The binder covers a largely hydrophobic surface on a HesA/MoeB/ThiF family protein from Thermosipho, formed by the first few residues of the target chain and the exposed sides of two helices. It is a helical minibinder of 64 residues, and it meets this surface with its second and third helices. Every structure and effect on binding described here is a computed estimate, and none has been measured.

Target sequence: MIFDCLDNIEGRLILDDLSHKLNIPLIHGAVERFFGQITVILPNVTKSLLNILKGYVFPTTPQVFPPAVLITASFQVLEAIKILSGNLEDALVNKLLFFDLQDNYFETIRI

Starting binder: MSELEEVERMLREAAEEGDAAGLAAALAYANYVVAKKGLSEEEIEKLAKIISKVVTEFVEREYS

Folding the sequences together gives this model.
Amino acid sequence: MIFDCLDNIEGRLILDDLSHKLNIPLIHGAVERFFGQITVILPNVTKSLLNILKGYVFPTTPQVFPPAVLITASFQVLEAIKILSGNLEDALVNKLLFFDLQDNYFETIRI
Amino acid sequence: MSELEEVERMLREAAEEGDAAGLAAALAYANYVVAKKGLSEEEIEKLAKIISKVVTEFVEREYS
Repeated sequence: MIFDCLDNIEGRLILDDLSHKLNIPLIHGAVERFFGQITVILPNVTKSLLNILKGYVFPTTPQVFPPAVLITASFQVLEAIKILSGNLEDALVNKLLFFDLQDNYFETIRI
Repeated sequence: MSELEEVERMLREAAEEGDAAGLAAALAYANYVVAKKGLSEEEIEKLAKIISKVVTEFVEREYS
């Protein structure tokens, strides 16, 4: 599976292409200051990365806040564990987890 | 040692130790390397394949 640890749209599209070529999941993560989002992209099953980013885009030069990056990375590892241990139904497939650490807010929405 | 080699080293150490928190820290460091350095398409694909291999091996050993 492919982990999106990038900070720009161009690089994320390269990873999306790789995910489709190899037919393996892409675990998307993005951070802007106190905000973060995580979702799992399954090639030819879920909405494309580009469609998701149109609804939930961060600025092209996001400010990095290391705690938010580490939290996002921790969720991405958890998604990998769910998927590879055979618990795909528990993963963020057609769902987006987003958080705002300034307000201690976490929400999972259907996408 | 390049920063990409350091990312790989961190990933493999965490995986060898069964350290999921260390794995997350290695992914966070990879984000830092990408943000600071800027990677070519070839470097992005190489990094993605390294992370995929190491994380898959880790999960299969520790959680399957």

All mutations are in the binder. Each variant is built on the running best and compared with it, beginning with the starting design.

Q: I44, in helix 3, rests against target L6, I14 and L15. Does I44L compromise predicted binding?

A: Yes, severely, and the starting design stays. L44 keeps only target L6, although binder A35 now reaches target D7. Leucine is the same size as isoleucine but branches farther from the backbone, so shape probably matters here as well as hydrophobicity.

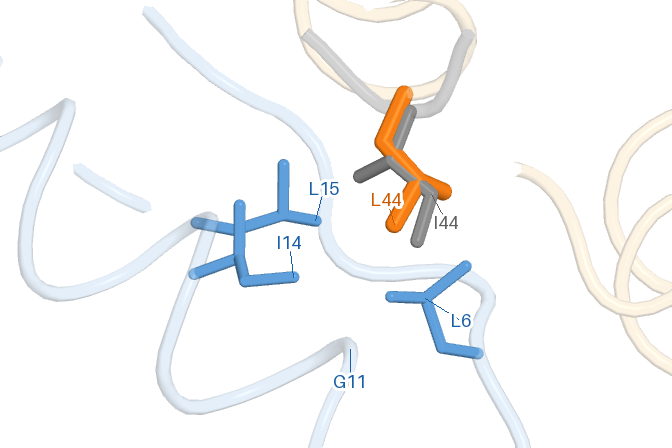
I44L beside target L6, I14 and L15, with the old side chain gray, the new one orange and target residues blue. Throughout, dashed lines are the polar contacts of just the one model drawn; the discussion ignores those that don't recur across predictions.

Q: V34 in helix 2 contacts target L6, while E41 and Y63 in helix 3 contact target I14 and I81. Which label fits V34A, E41K and Y63F together: beneficial, detrimental or neutral?

A: Beneficial, by prediction, and this becomes the running best. A34 only grazes target L6, while K41 and F63 keep their predecessors' partners. Binder E45 and K49 gain target I14 and L18, and T56 loses target L84. Helix 3 may sit better against the target's first helix, but no single mutation can take the credit.

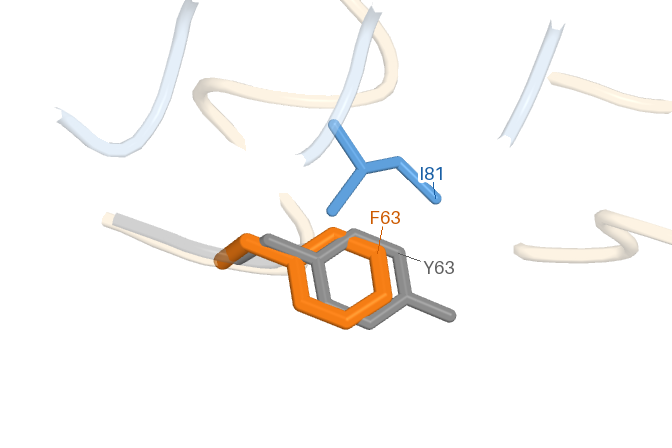
Y63F next to target I81.

Q: A24 lies against target A73 and S74, A25 brushes target L70, and V59 meets target I81 and L84. Would A24T, A25L and V59L count as affinity-maturing?

A: No, predicted affinity erodes sharply, and the set is dropped. T24 keeps only target S74, L25 still hardly reaches L70, and L59 trades L84 for V77. Binder N31 loses its hydrogen bond to the backbone of target C5 and its contact with V69. Three larger side chains may shift the binder on the surface.

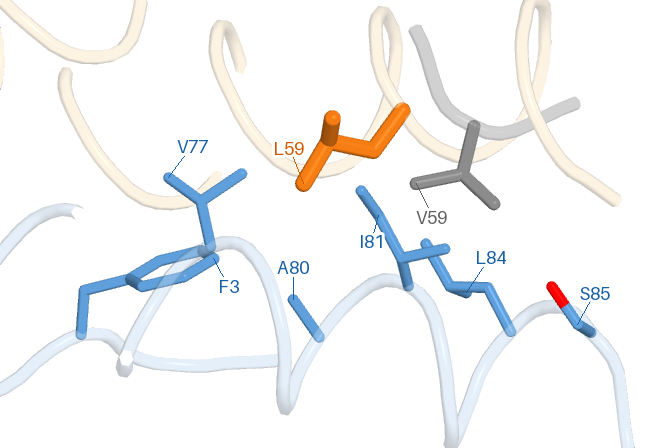
V59L among target V77, I81 and L84.

Q: In helix 3, I50 has no consistent target partner and I51 leans on target F3. Is predicted binding lower or higher after I50V and I51V?

A: Lower, so both isoleucines stay. V50 remains out of contact and V51 still meets target F3, so the contacts do not explain the loss. Removing a carbon from each might loosen packing at the aromatic ring or within the binder.

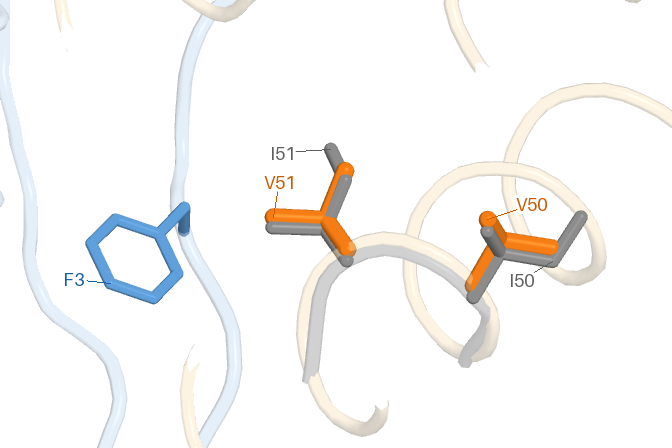
I50V and I51V with target F3.

Q: L27 covers target F3 and C5, N31 hydrogen-bonds to the C5 backbone and touches target C5 and V69, and K49 lies on target L18. Do L27A, N31D and K49G compromise predicted binding?

A: Yes, severely, and all are discarded. The complex has no reliable predicted arrangement, so new contacts cannot be read. Alanine removes hydrophobic bulk, aspartate replaces a hydrogen-bond donor with a negative charge, and glycine tends to weaken helices. Any of these could contribute.

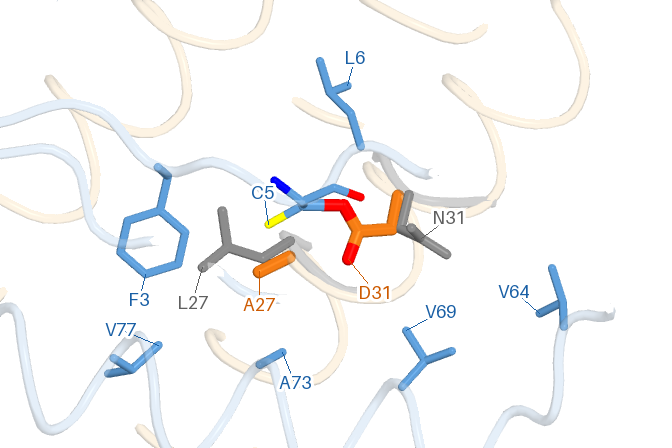
L27A and N31D near target F3, C5 and V69.

Q: In helix 2 of the running best, L23 and A25 only skim target V77 and L70, respectively. Are L23K and A25V together beneficial, detrimental or neutral?

A: Strongly detrimental in the prediction, and neither is kept. V25 settles onto target L70, but K23 finds no lasting partner. Binder N31 loses target V69, and binder K41 comes close to the like-charged target K21. A charge beside hydrophobic V77 is a plausible cost, as is extra bulk at binder position 25.

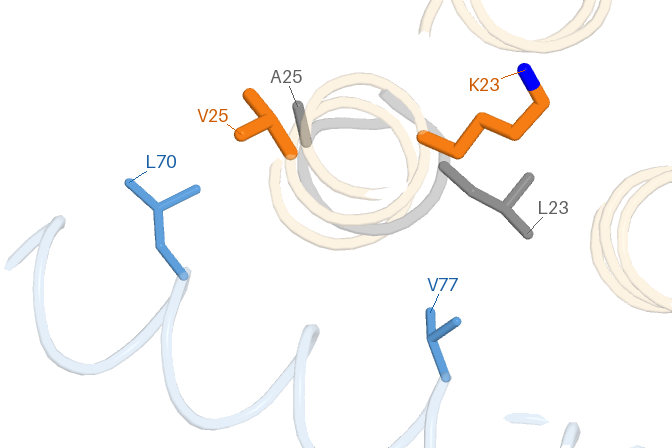
L23K and A25V beside target V77 and L70.

Q: Along helix 3, K41 contacts target I14, A48 lightly touches target I2, L15 and L18, and F63 contacts target I81. Would K41A, A48M and F63L mature affinity?

A: No, predicted affinity falls steeply, and the running best stands. The binder's placement is too uncertain to assign contacts. Methionine may crowd the space around position 48, while the other mutations shrink side chains that cover hydrophobic target residues. Their effects cannot be separated.

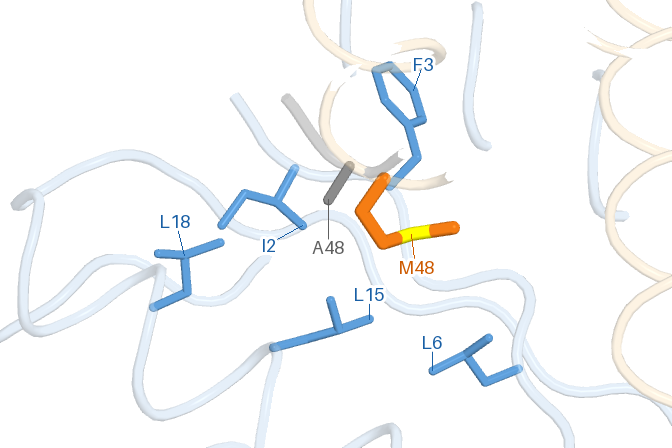
A48M among target I2, L15 and L18.

Q: A20 and A25 are just within reach of target V77 and L70, and S52 hydrogen-bonds to the backbone of target M1. Is predicted binding lower or higher after A20Y, A25Q and S52V?

A: Much lower, so the variant is set aside. Y20 meets target V77 and I81 and hydrogen-bonds to the S74 backbone, Q25 meets L70, and V52 meets I2. However, valine cannot make serine's hydrogen bond, binder N31 loses its bond too, and E45 and K49 leave target I14 and L18. The new contacts seem to come at the expense of the existing fit.

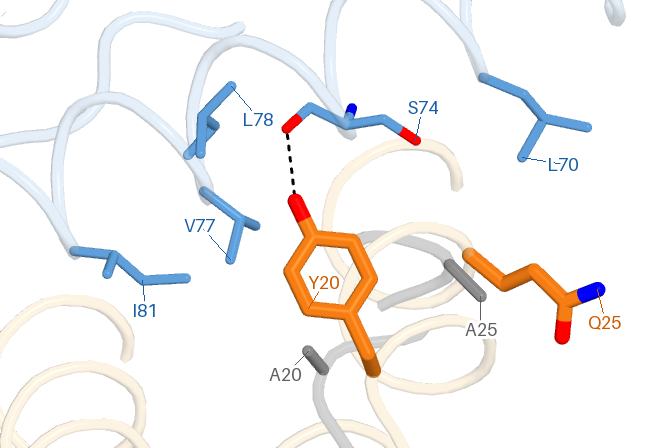
A20Y and A25Q with target L70, S74, V77 and I81.

Q: N31, in helix 2, bonds to the backbone of target C5 and sits against C5 and V69. Does N31K alone compromise predicted binding?

A: Yes, and asparagine stays. K31 hydrogen-bonds to target Q76 and the backbones of D4 and G29, and touches C5, V69 and A73. Meanwhile binder A24 loses target A73, and E45 loses I14 and L18. Fitting a long, charged side chain here probably costs more than its new bonds return.

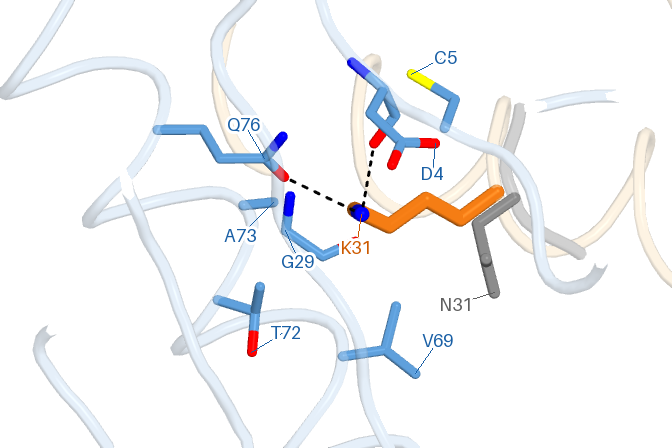
N31K near target D4, C5, G29, V69 and Q76.

Q: L23 makes only glancing contact with target V77. Is L23I beneficial, detrimental or neutral?

A: Beneficial in the model, making this the running best. I23 sits firmly against target V77, and binder T56 regains target L84. Isoleucine's branch near the backbone likely fills this spot better while keeping it hydrophobic.

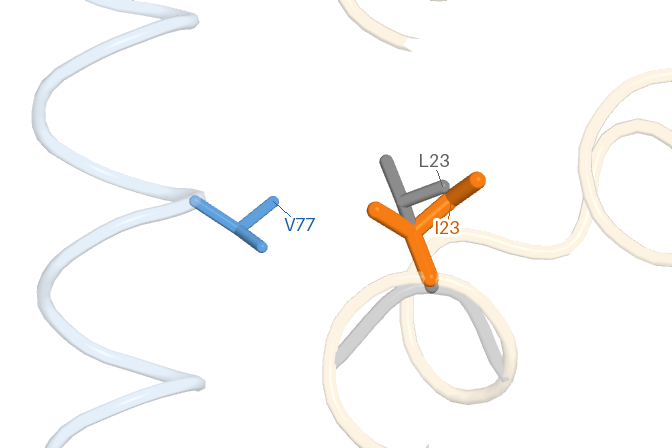
L23I against target V77.

Q: A48 sits at the edge of contact with target I2, L15 and L18. Would A48V be an affinity-maturing change?

A: No, it erodes predicted affinity, and alanine is retained. V48 engages target I2, and binder A30, A35 and V59 gain contacts, but I44 loses target L15. Even valine may be large enough to displace its neighbour one helical turn away.

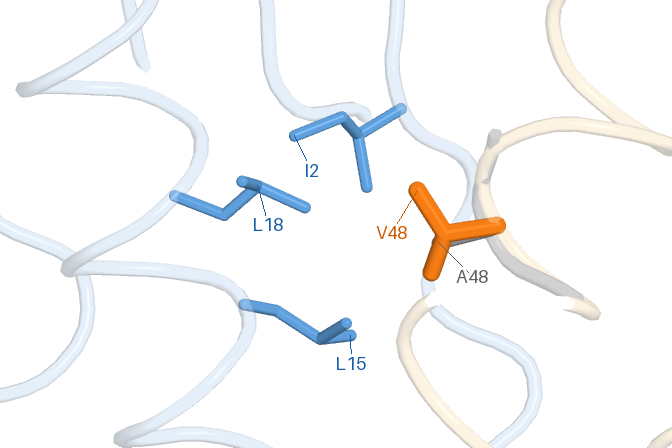
A48V with target I2, L15 and L18.

Q: A24 contacts target A73 and S74, N31 holds target C5 and V69, and F63 rests on target I81. Is predicted binding lower or higher after A24I, N31T and F63Y?

A: Neither; it is essentially the same, and the running best is unchanged. I24 adds target V77, Y63 keeps I81, and T31 keeps only V69, without the backbone bond. Binder I23 and L27 lose target V77 and F3, while T56 gains a hydrogen bond to the target M1 backbone. Gains and losses may cancel.

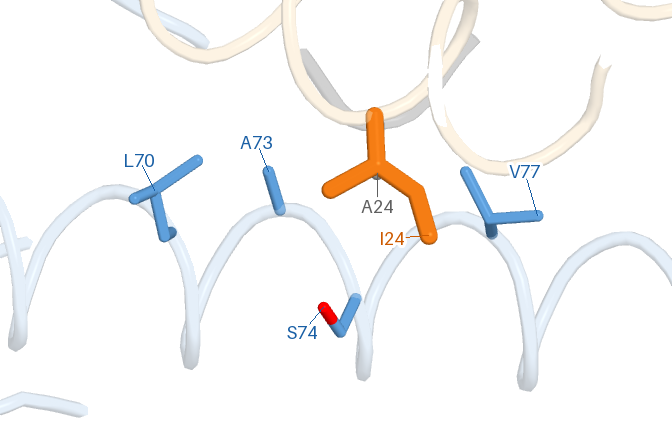
A24I beside target A73, S74 and V77.

Q: K49, in helix 3, lies against target L18. Does K49R compromise predicted binding?

A: No, predicted binding is intact, though no better, so lysine stays. R49 only brushes target L18 and L22. Both side chains are long and positive, and the close contact with L18 appears dispensable.

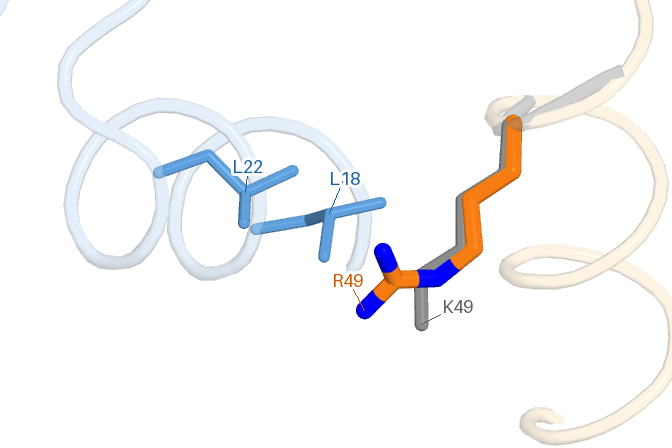
K49R near target L18 and L22.

Q: V54, in helix 3, has no regular contact with the target, and F63 meets target I81. Are V54I and F63Y together beneficial, detrimental or neutral?

A: Beneficial, as computed, and both enter the running best. I54 remains off the interface and Y63 keeps target I81, while binder A30 and V59 gain target C5 and A80. Isoleucine might improve the binder's internal packing, but neither mutation is tested alone.

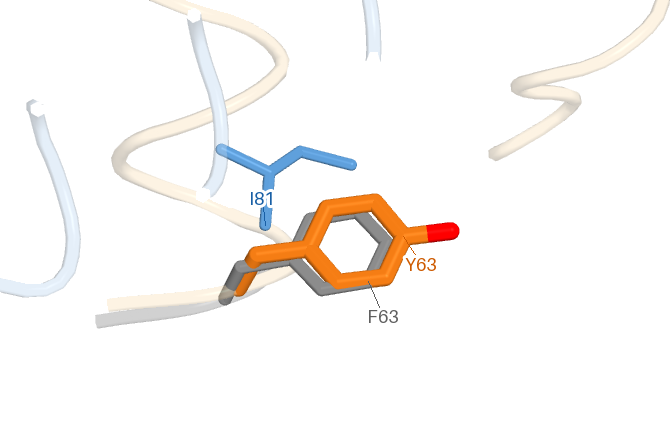
F63Y next to target I81.

Q: A20 now has no stable target contact, N31 bonds to target C5 and touches V69, and A48 skims target I2, L15 and L18. Would A20L, N31T and A48V mature affinity?

A: No, predicted affinity declines, and none is adopted. L20 reaches target V77 and I81, T31 touches C5 and V69 without the hydrogen bond, and V48 meets L15. Binder A24, I44 and K49 lose target A73, L15 and L18, respectively. As with A48V alone, valine may be pushing I44 aside.

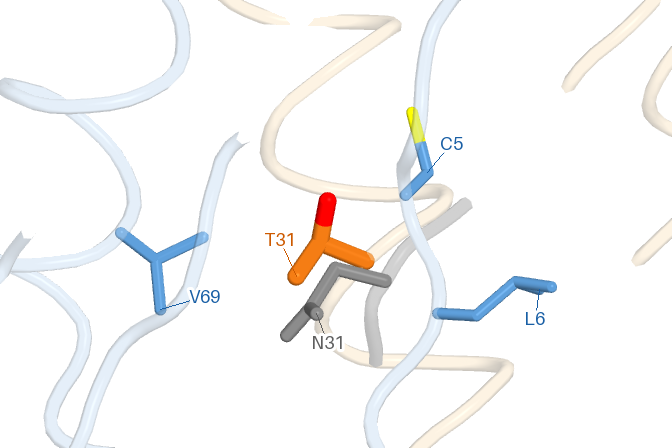
N31T with target C5, L6 and V69.

Q: With A20 left alone, N31 and A48 start from those same contacts. Is predicted binding lower or higher after just N31T and A48V?

A: Lower, and the pair is dropped. T31 keeps only target V69, and V48 again takes target L15 as I44 loses it. Binder L27 and K49 also lose target F3 and L18. The decline does not require A20L, and A48V is the likelier cause, since it also lowers predicted binding by itself.

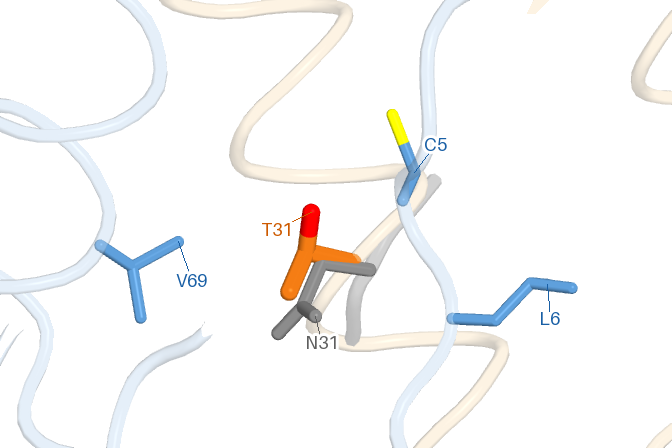
N31T beside target C5, L6 and V69.

Q: E45, in helix 3, leans on target L18. Does E45L compromise predicted binding?

A: No, it holds about level in the prediction, and glutamate stays. L45 covers target I14 and L18, but binder L27 and K49 lose target F3 and L18. The added hydrophobic contact may simply offset those losses.

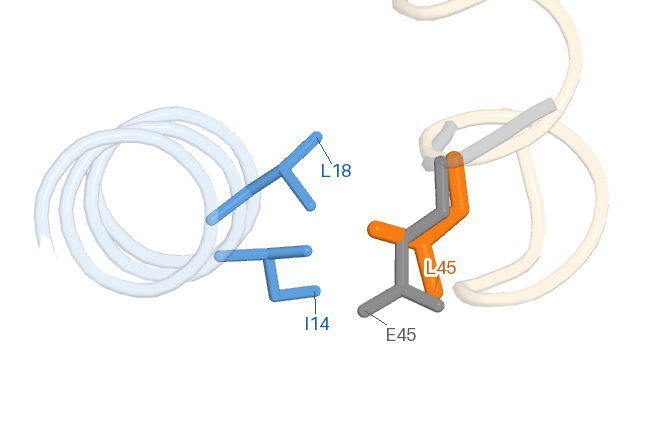
E45L against target I14 and L18.

Q: A35, in helix 2, just reaches target D7, and E45 contacts target L18. Are A35K and E45A together beneficial, detrimental or neutral?

A: Detrimental, by prediction, so neither is carried forward. K35 forms a salt bridge with target D7 and touches V64, while A45 loses steady contact. Binder N31 gains a hydrogen bond to target D7, but L27 loses target F3, and A30 and N31 stop packing against target C5. The polar gains apparently fail to repay the lost packing.

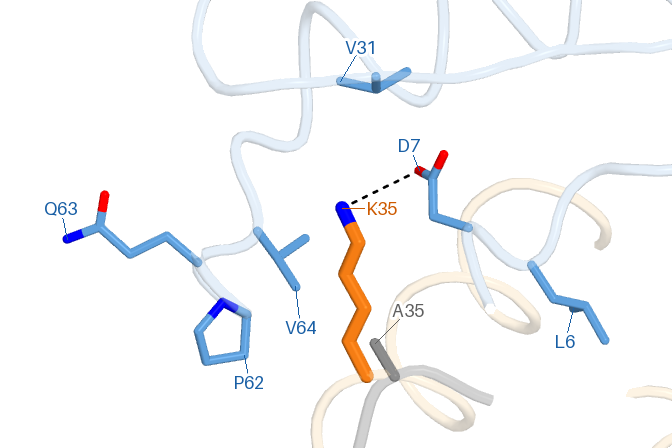
A35K near target D7 and V64.

The best design overall is the one formed by adding V54I and F63Y. It differs from the start by L23I, V34A, E41K and V54I, with position 63 back at tyrosine. It is predicted to bind far better than the starting design, and its interface is modelled with confidence.

Final binder: MSELEEVERMLREAAEEGDAAGIAAALAYANYVAAKKGLSKEEIEKLAKIISKIVTEFVEREYS

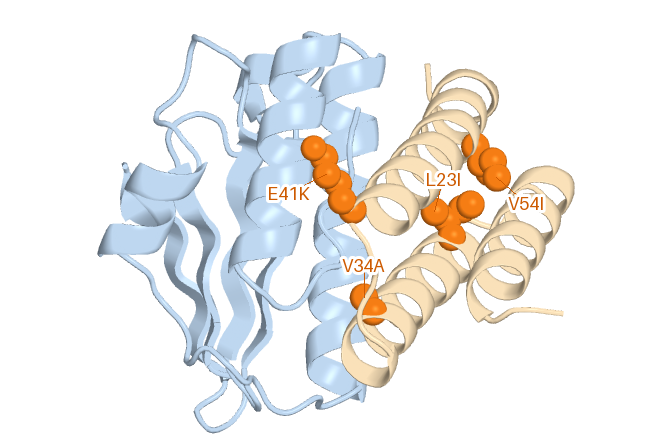
The whole final complex, with the target pale blue, the binder pale orange and side chains that differ from the start as orange spheres.

Against this target, the predictions favor closely fitted hydrophobic side chains. The clearest preferences are for isoleucine over leucine at binder position 23, against target V77, and at 44, against target L6, I14 and L15. The best design also covers target F3 with L27, I51 and V55, target A80, I81 and L84 with V59, and target I81 with an aromatic ring at 63. Small A24, A28 and A30 lie close against the target, although isoleucine at 24 is tolerated in one combination.

Binder N31 and S52 supply hydrogen bonds to the target backbone at C5 and M1. Asparagine is favored over lysine at 31, while threonine appears tolerable in some company. Long side chains at binder positions 41, 45 and 49 cover target I14 and L18, with room for leucine at 45 or arginine at 49.

The predictions favor keeping alanine at binder position 48. They also argue against enlarging A25 or placing a charge at 23, though those changes appear only in combinations. Above all, they discourage adding contacts or a salt bridge at the cost of existing packing around target F3, C5 and L15.